The antibody Fv studied here covers a surface of a PqqD family protein from an Alphaproteobacteria bacterium that is formed mainly by one face of a helix, the strand that follows it, and both ends of the chain.

Target sequence: MALLRRNPDMTVTTLEDGTFVVDPSTQAIFYLDTLAGGVWTALAEPMSAADLEALLLDAFPDRPRDTIIADLTALLRSMTERGLLLTSSD

Starting Fv: VH: QVQLQESGPGLVAPSQSLSITCTVSGFSLTQHDVNWVRQPPGKGLEWLGMIDYDGDTAYNSALKSRLSISKDNSKSQVFLKMNSLHTDDTARYYCARDILGDLEYWGQGTTVTVSS VL: DIVLTQSPASLSASVGETVTITCRASGNINFQLAWYQQKQGKSPQLLVYYADQLADGVPSRFSGSGSGTQYSLKINSLQPDDFGSYYCQHESDYTLTFGGGTKLEIK

Co-folded model of the target and the binder:
Amino acid sequence: MALLRRNPDMTVTTLEDGTFVVDPSTQAIFYLDTLAGGVWTALAEPMSAADLEALLLDAFPDRPRDTIIADLTALLRSMTERGLLLTSSD
Amino acid sequence: QVQLQESGPGLVAPSQSLSITCTVSGFSLTQHDVNWVRQPPGKGLEWLGMIDYDGDTAYNSALKSRLSISKDNSKSQVFLKMNSLHTDDTARYYCARDILGDLEYWGQGTTVTVSS
Amino acid sequence: DIVLTQSPASLSASVGETVTITCRASGNINFQLAWYQQKQGKSPQLLVYYADQLADGVPSRFSGSGSGTQYSLKINSLQPDDFGSYYCQHESDYTLTFGGGTKLEIK
């Protein structure tokens, strides 16, 4: 099972309007909405996708499970594609 | 835009070694994992191995003794080496970018024929 | 290691038909299954990830389903462009396994 972690090369900036992550190598700027911000915060330590899923299911007991899983799955793929999250074979 | 392109020797003799280069663009090898997959003519897909963003590797257990994957992040290149070639190593060889265990972006592949 | 068994190995169908391809895993893979389409002479393309999530740009006539060890890809209202080979794939501990493939041919 792969662990997800923050890309340590990213710079995080919290402004009045929200949290932004900057890739210093490209100067790309990524705004973190509420879900992405929560995932980023949870990944202060590496976690598996299953652990993140369990965390979100616990945090949102009133929402349909299938919706939470679909939203998290899509978000993790997007964040990984953008280089915000890294996966390691270790 | 994400691109991967394989470059290989085309024809190689049995018992020799195969070296294929995957050149990537539109993303950084310091942020993404790359996999190698082959397909013999008329047959299915066979996973060969991968190299992660950190340089760690994993290999198909049946082929592990003959495979080596490495990369050069600054040149945006991933390398596949396979030793002790047999004629049944004839295949189209692909590199692909891994997103959470799924291969969303593939190169066009390069055909390698192992023949006397 | 997980083994994926696809069935059928080949299938003939007409444009407009609905087909279903199956993938059986040797152990529980908990929705961690992808489907790929490969048209003749082309690279594979991701269709479905996490068992039932469509990849970007994939038409809604494709759908994935399943749980545990049994998974399916359904193609409604076949189009001419849908003919080719289909593969399921699982990842565990950074090792990937493909099913044997299903060749979908025009009848």

Nothing here has been measured: all structures and effects on binding are a model's predictions. Numbering is sequential along each chain. Binder residues are marked heavy-chain or light-chain, and unmarked residues belong to the target. Each round alters the parent sequence, meaning the best design so far.

Round 1 combines heavy-chain Y53L and L100D with light-chain Y94F. Heavy-chain Tyr53 lies along the strand from Leu86 to Ser88, heavy-chain Leu100 rests on helix residues Leu76, Arg77 and Thr80, and light-chain Tyr94 meets Ala2, Ser88 and Ser89. The modelled interface deteriorates sharply. The Fv cannot be placed reliably, so its contacts are unknown, but putting a charge on a largely nonpolar patch is a plausible cause.

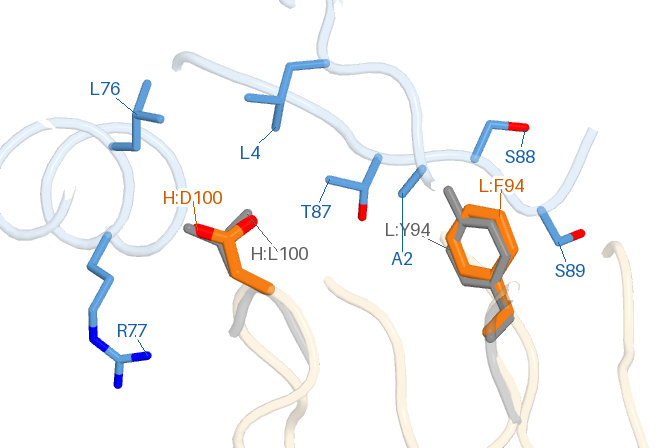
Heavy-chain L100D and light-chain Y94F overlaid on the parent's pose near Ala2, Leu76, Arg77 and Ser89, with old side chains gray, new ones orange and target residues blue. Dashes in these pictures mark polar contacts in a single prediction; the text goes by what most predictions agree on, which may be fewer bonds.

Round 2 tries light-chain D93N, at an aspartate that hydrogen-bonds to the backbone of Met1. The modelled interface is essentially unchanged, and the parent stays. The asparagine finds no lasting contact, which suggests that this bond is worth little.

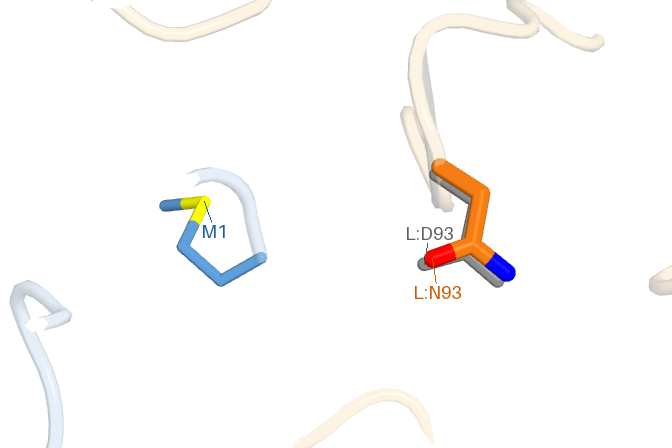
Light-chain D93N beside Met1.

Round 3 makes heavy-chain L100F and D102E and light-chain Y94G. The leucine sits on the helix, the aspartate forms a salt bridge with Arg77, and the tyrosine bonds to the backbone of Ser88 and Ser89. A large deterioration of the modelled interface follows. Glutamate keeps the salt bridge, but phenylalanine trades Arg77 and Thr80 for Leu4 and Thr87, and glycine only grazes Ser89. Either disturbance of packing could be responsible.

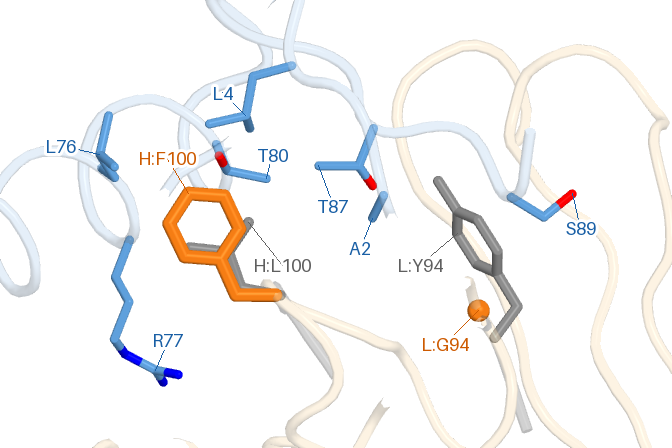
Heavy-chain L100F and light-chain Y94G with Leu4, Leu76, Thr87 and Ser89.

In round 4, heavy-chain D56Y replaces an aspartate lying near the similarly charged Asp90. The modelled interface holds level, and the change is not kept. Tyrosine leans on Ser89, but contacts elsewhere with Ser88 and Ala70 disappear, perhaps offsetting any relief from repulsion.

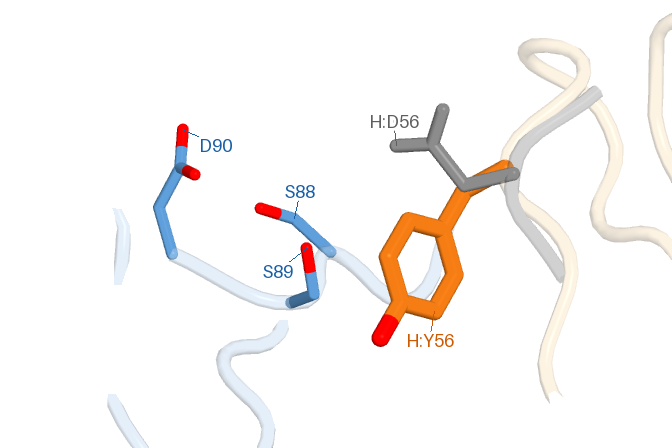
Heavy-chain D56Y near Ser88, Ser89 and Asp90.

Round 5 tests heavy-chain L100I, at the CDR-H3 leucine covering Leu76, Arg77 and Thr80. The modelled interface improves, and this becomes the parent sequence. Isoleucine retains those partners and adds Leu4, so it probably fills the nonpolar space between helix and strand better in this setting.

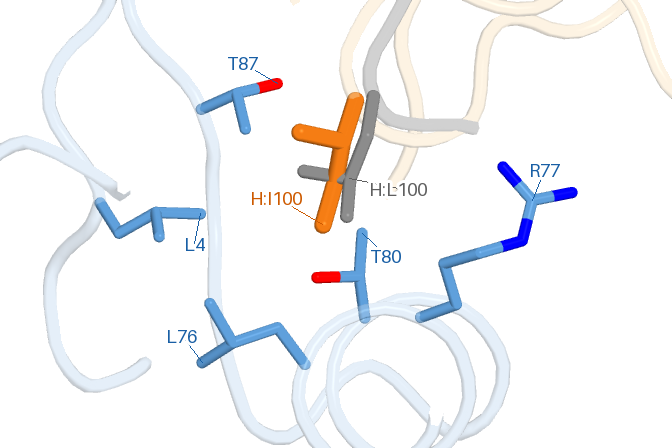
Heavy-chain L100I among Leu4, Leu76, Arg77 and Thr80.

Round 6 joins heavy-chain Q31R and I99L to light-chain D93N. The glutamine hydrogen-bonds to Asp23 and touches Gly83, the isoleucine lies on Arg77 and Thr80, and the aspartate bonds to Met1. The modelled interface stays about the same, so the parent is retained. Arginine gains a salt bridge with Asp23, a hydrogen bond to Ser25 and contact with Leu86. Leucine keeps the packing but loses a backbone hydrogen bond to Arg77, and asparagine only brushes Met1. Gains and losses may cancel.

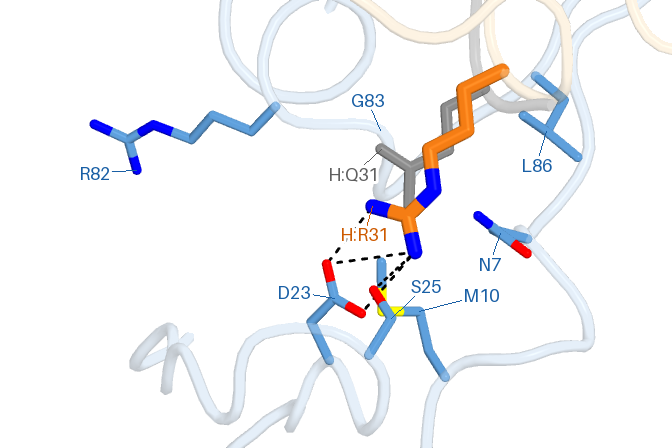
Heavy-chain Q31R near Asp23, Ser25, Gly83 and Leu86.

Round 7 brings heavy-chain I100D and D102A together with light-chain Y50F. The isoleucine occupies the patch around Leu4 and Leu76, the aspartate pairs with Arg77, and the tyrosine bonds to Glu53 while covering Ile69 and Thr73. The modelled interface deteriorates greatly, leaving no dependable binding geometry. As in round 1, a carboxylate faces nonpolar side chains, though removing the groups that engage Arg77 and Glu53 may also matter.

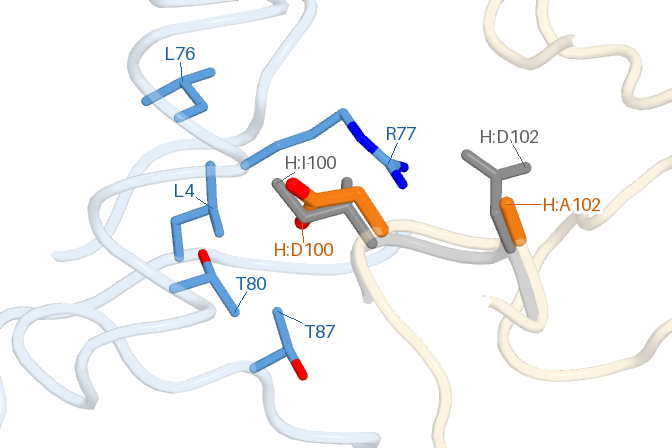
Heavy-chain I100D and D102A overlaid on the parent's pose near Leu4, Leu76 and Arg77.

Round 8 alters CDR-H2 with heavy-chain D52N, Y53L and T57I. The aspartate hydrogen-bonds to Ser89, the tyrosine spans Leu86 to Ser88, and the threonine has no regular partner. The result is a steep deterioration of the modelled interface. Asparagine holds the side chain of Ser89 but not its backbone, leucine misses Ser88, and the new isoleucine stays unengaged. Heavy-chain Ile100 also loses Leu4. These losses seem to outweigh gains that include a salt bridge from heavy-chain Asp54 to Arg5.

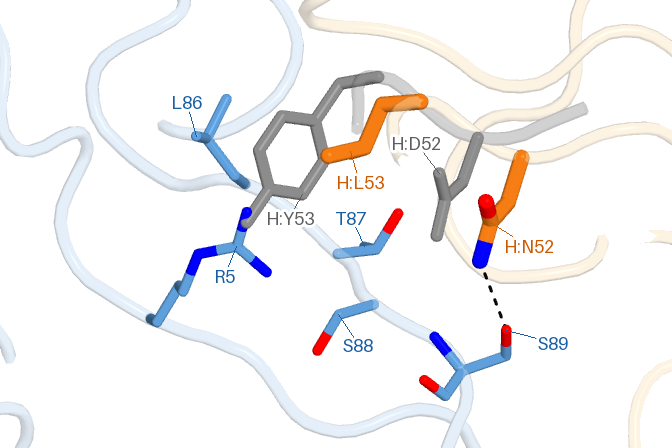
Heavy-chain Y53L and D52N beside Arg5 and Leu86 through Ser89.

Round 9 combines heavy-chain I99L with light-chain D93N and Y94M. The isoleucine contacts Arg77 and Thr80, the aspartate bonds to Met1, and the tyrosine touches Ala2 and bonds to the backbone of Leu3, Ser88 and Ser89. The modelled interface improves, and all three changes are carried forward. Leucine extends to Glu81 and here preserves the backbone bond to Arg77. Methionine keeps the tyrosine's packing without its hydrogen bonds, while asparagine settles against Met1 and Ser89 and bonds to Asp90. Comparison with round 6 suggests that the flexible methionine helps its neighbour engage, although no variant tests it alone.

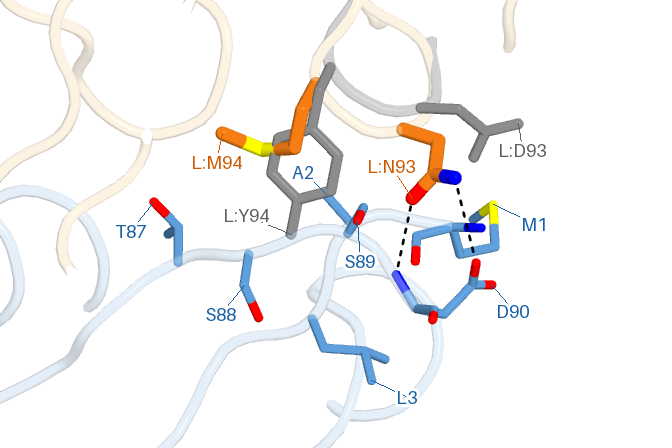
Light-chain Y94M and D93N with Met1, Ala2, Ser88, Ser89 and Asp90.

Round 10 makes heavy-chain I100F, where isoleucine touches Leu4, Leu76, Arg77 and Thr80. The modelled interface deteriorates severely, and no trustworthy arrangement of the complex emerges. Since this change stands alone, hydrophobicity appears insufficient here: the rigid ring is probably too large.

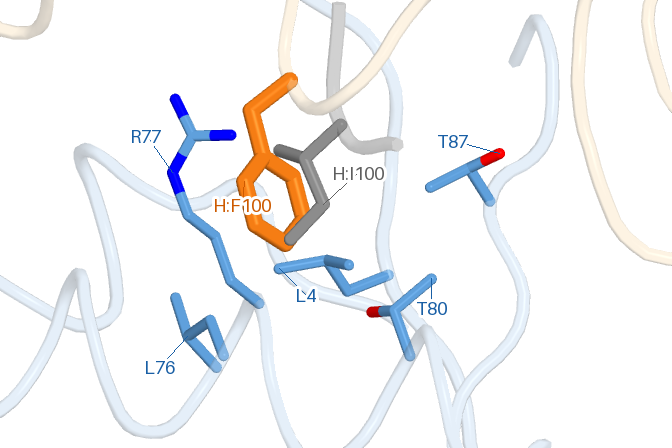
Heavy-chain I100F near Leu4, Leu76, Arg77 and Thr80.

Round 11 introduces heavy-chain D52K, R97H and L99G. The aspartate now only skims Thr87 and Ser88, the arginine forms a salt bridge with Glu81, and the leucine covers Arg77, Thr80 and Glu81. The modelled interface deteriorates by a wide margin. The Fv's position is too uncertain to assign contacts, but giving up both a charge pair and a packing side chain on the helix is likely to be costly.

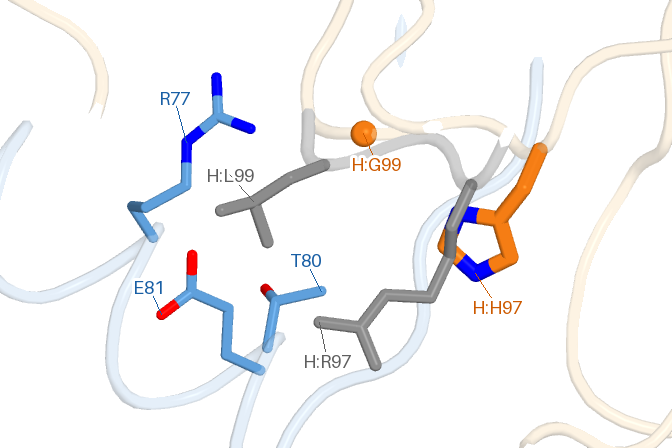
Heavy-chain L99G and R97H beside Arg77, Thr80 and Glu81.

Round 12 makes heavy-chain Q31R and H32L with light-chain Q32S. Heavy-chain Gln31 bonds to Asp23, the histidine touches Glu81 and bonds to its backbone, and light-chain Gln32 has no stable contact. The modelled interface improves, giving a new parent sequence. Arginine again engages Asp23 and Ser25, leucine rests on Thr80, and serine remains uninvolved. Light-chain Gln53 also regains contact with Ala70. The salt bridge and new packing may both help, though the same arginine came with no net gain in round 6.

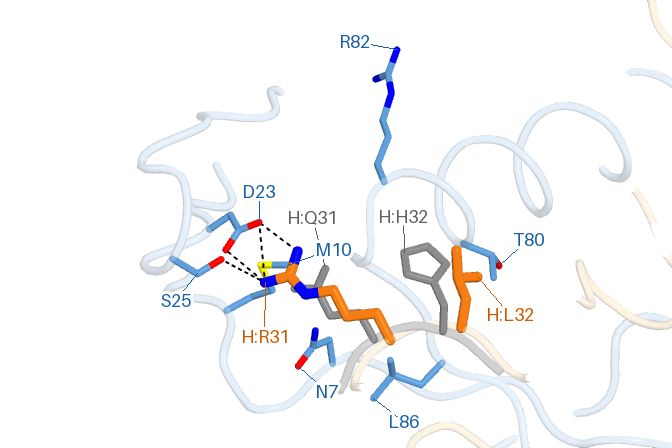
Heavy-chain Q31R and H32L with Asp23, Ser25 and Thr80.

Round 13 tries light-chain S92P, at a serine in marginal contact with Met1. The modelled interface deteriorates. Proline has no steady partner, and the adjacent light-chain Asn93 loses its packing on Ser89 and a hydrogen bond to Asp90. Proline's restricted backbone probably displaces that neighbour.

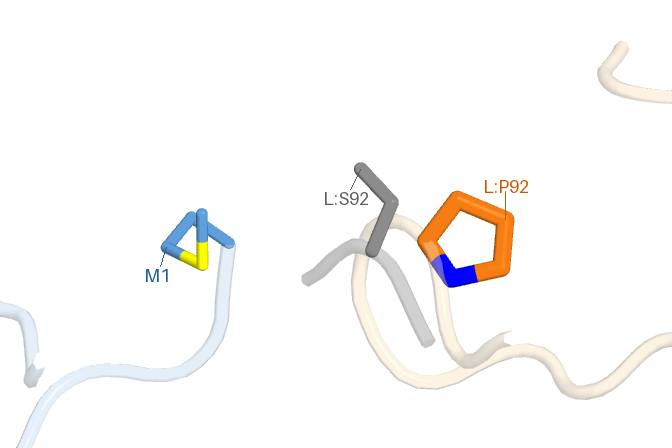
Light-chain S92P beside Met1.

Round 14 combines heavy-chain D33N, I100L and E104D. The aspartate hydrogen-bonds to Thr87, the isoleucine fills the nonpolar patch, and the glutamate lies near the like charge of Glu81. The modelled interface improves, and the three changes enter the parent sequence. Asparagine, whose amide can both donate and accept hydrogen bonds, adds a bond to the backbone of Thr87, a plausible source of gain. The shorter aspartate remains near Glu81. The restored leucine now reaches Leu4 too, so the advantage in round 5 may reflect that contact more than isoleucine itself.

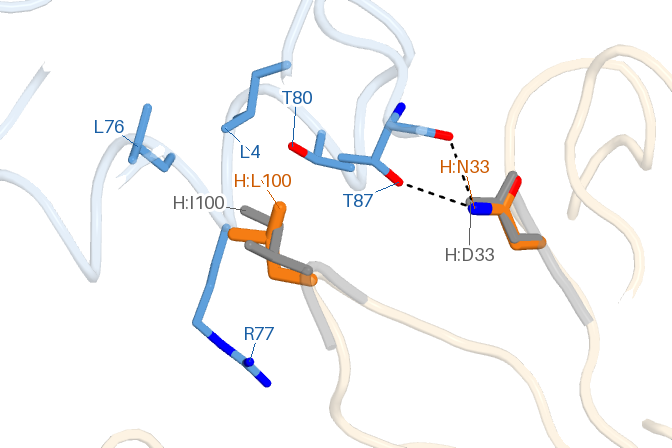
Heavy-chain I100L and D33N with Leu4, Leu76, Thr80 and Thr87.

Round 15 makes heavy-chain Y53W, R97F and L99Y. The tyrosine bonds to Arg5 and covers Leu86 and Thr87, the arginine pairs with Glu81, and the leucine lies across Arg77, Thr80 and Glu81. The modelled interface deteriorates sharply. Tryptophan still meets Arg5, Leu86 and Thr87, but phenylalanine loses Glu81, the new tyrosine loses Arg77, and heavy-chain Leu32 and Leu100 leave Thr80. The rings probably disrupt the fit on the helix, despite a salt bridge gained between heavy-chain Asp104 and Arg77.

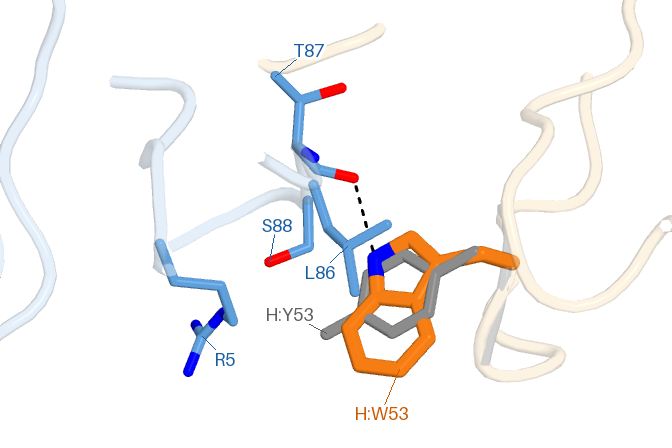
Heavy-chain Y53W near Arg5, Leu86, Thr87 and Ser88.

The best design is that of round 14, whose modelled interface is confidently predicted and greatly improved over the start. It carries heavy-chain Q31R, H32L, D33N, I99L and E104D, and light-chain Q32S, D93N and Y94M.

Final Fv: VH: QVQLQESGPGLVAPSQSLSITCTVSGFSLTRLNVNWVRQPPGKGLEWLGMIDYDGDTAYNSALKSRLSISKDNSKSQVFLKMNSLHTDDTARYYCARDLLGDLDYWGQGTTVTVSS VL: DIVLTQSPASLSASVGETVTITCRASGNINFSLAWYQQKQGKSPQLLVYYADQLADGVPSRFSGSGSGTQYSLKINSLQPDDFGSYYCQHESNMTLTFGGGTKLEIK

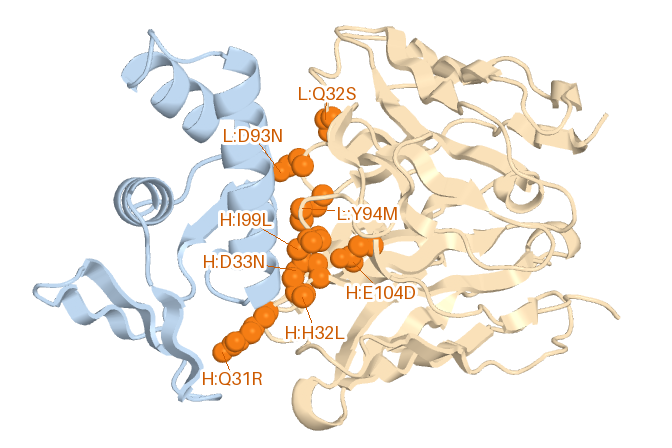
The final complex, with the target pale blue, the binder pale orange and side chains that differ from the start as orange spheres.

Against this target, the predictions favor medium-sized aliphatic side chains on the helix: leucine or isoleucine at heavy-chain 100, reaching Leu4 and Leu76, and leucines at heavy-chain 32 and 99 around Thr80. Complementary charges surround this core, with heavy-chain Arg31, Arg97 and Asp102 facing Asp23, Glu81 and Arg77 respectively, while light-chain Tyr49 and Tyr50 cover the helix near Thr73. Heavy-chain Asn33 and Tyr53 hold the strand at Thr87, and light-chain Asn93 and Met94 supply an amide and a flexible nonpolar side chain at the target's ends. Most of these preferences rest on contacts and grouped changes, with the firmest evidence at heavy-chain 100. The predictions argue against aspartate or phenylalanine there, against proline at light-chain 92 and, less certainly, against replacing heavy-chain Arg97, shrinking heavy-chain Tyr53 to leucine, or putting glycine or a bulky ring at heavy-chain 99.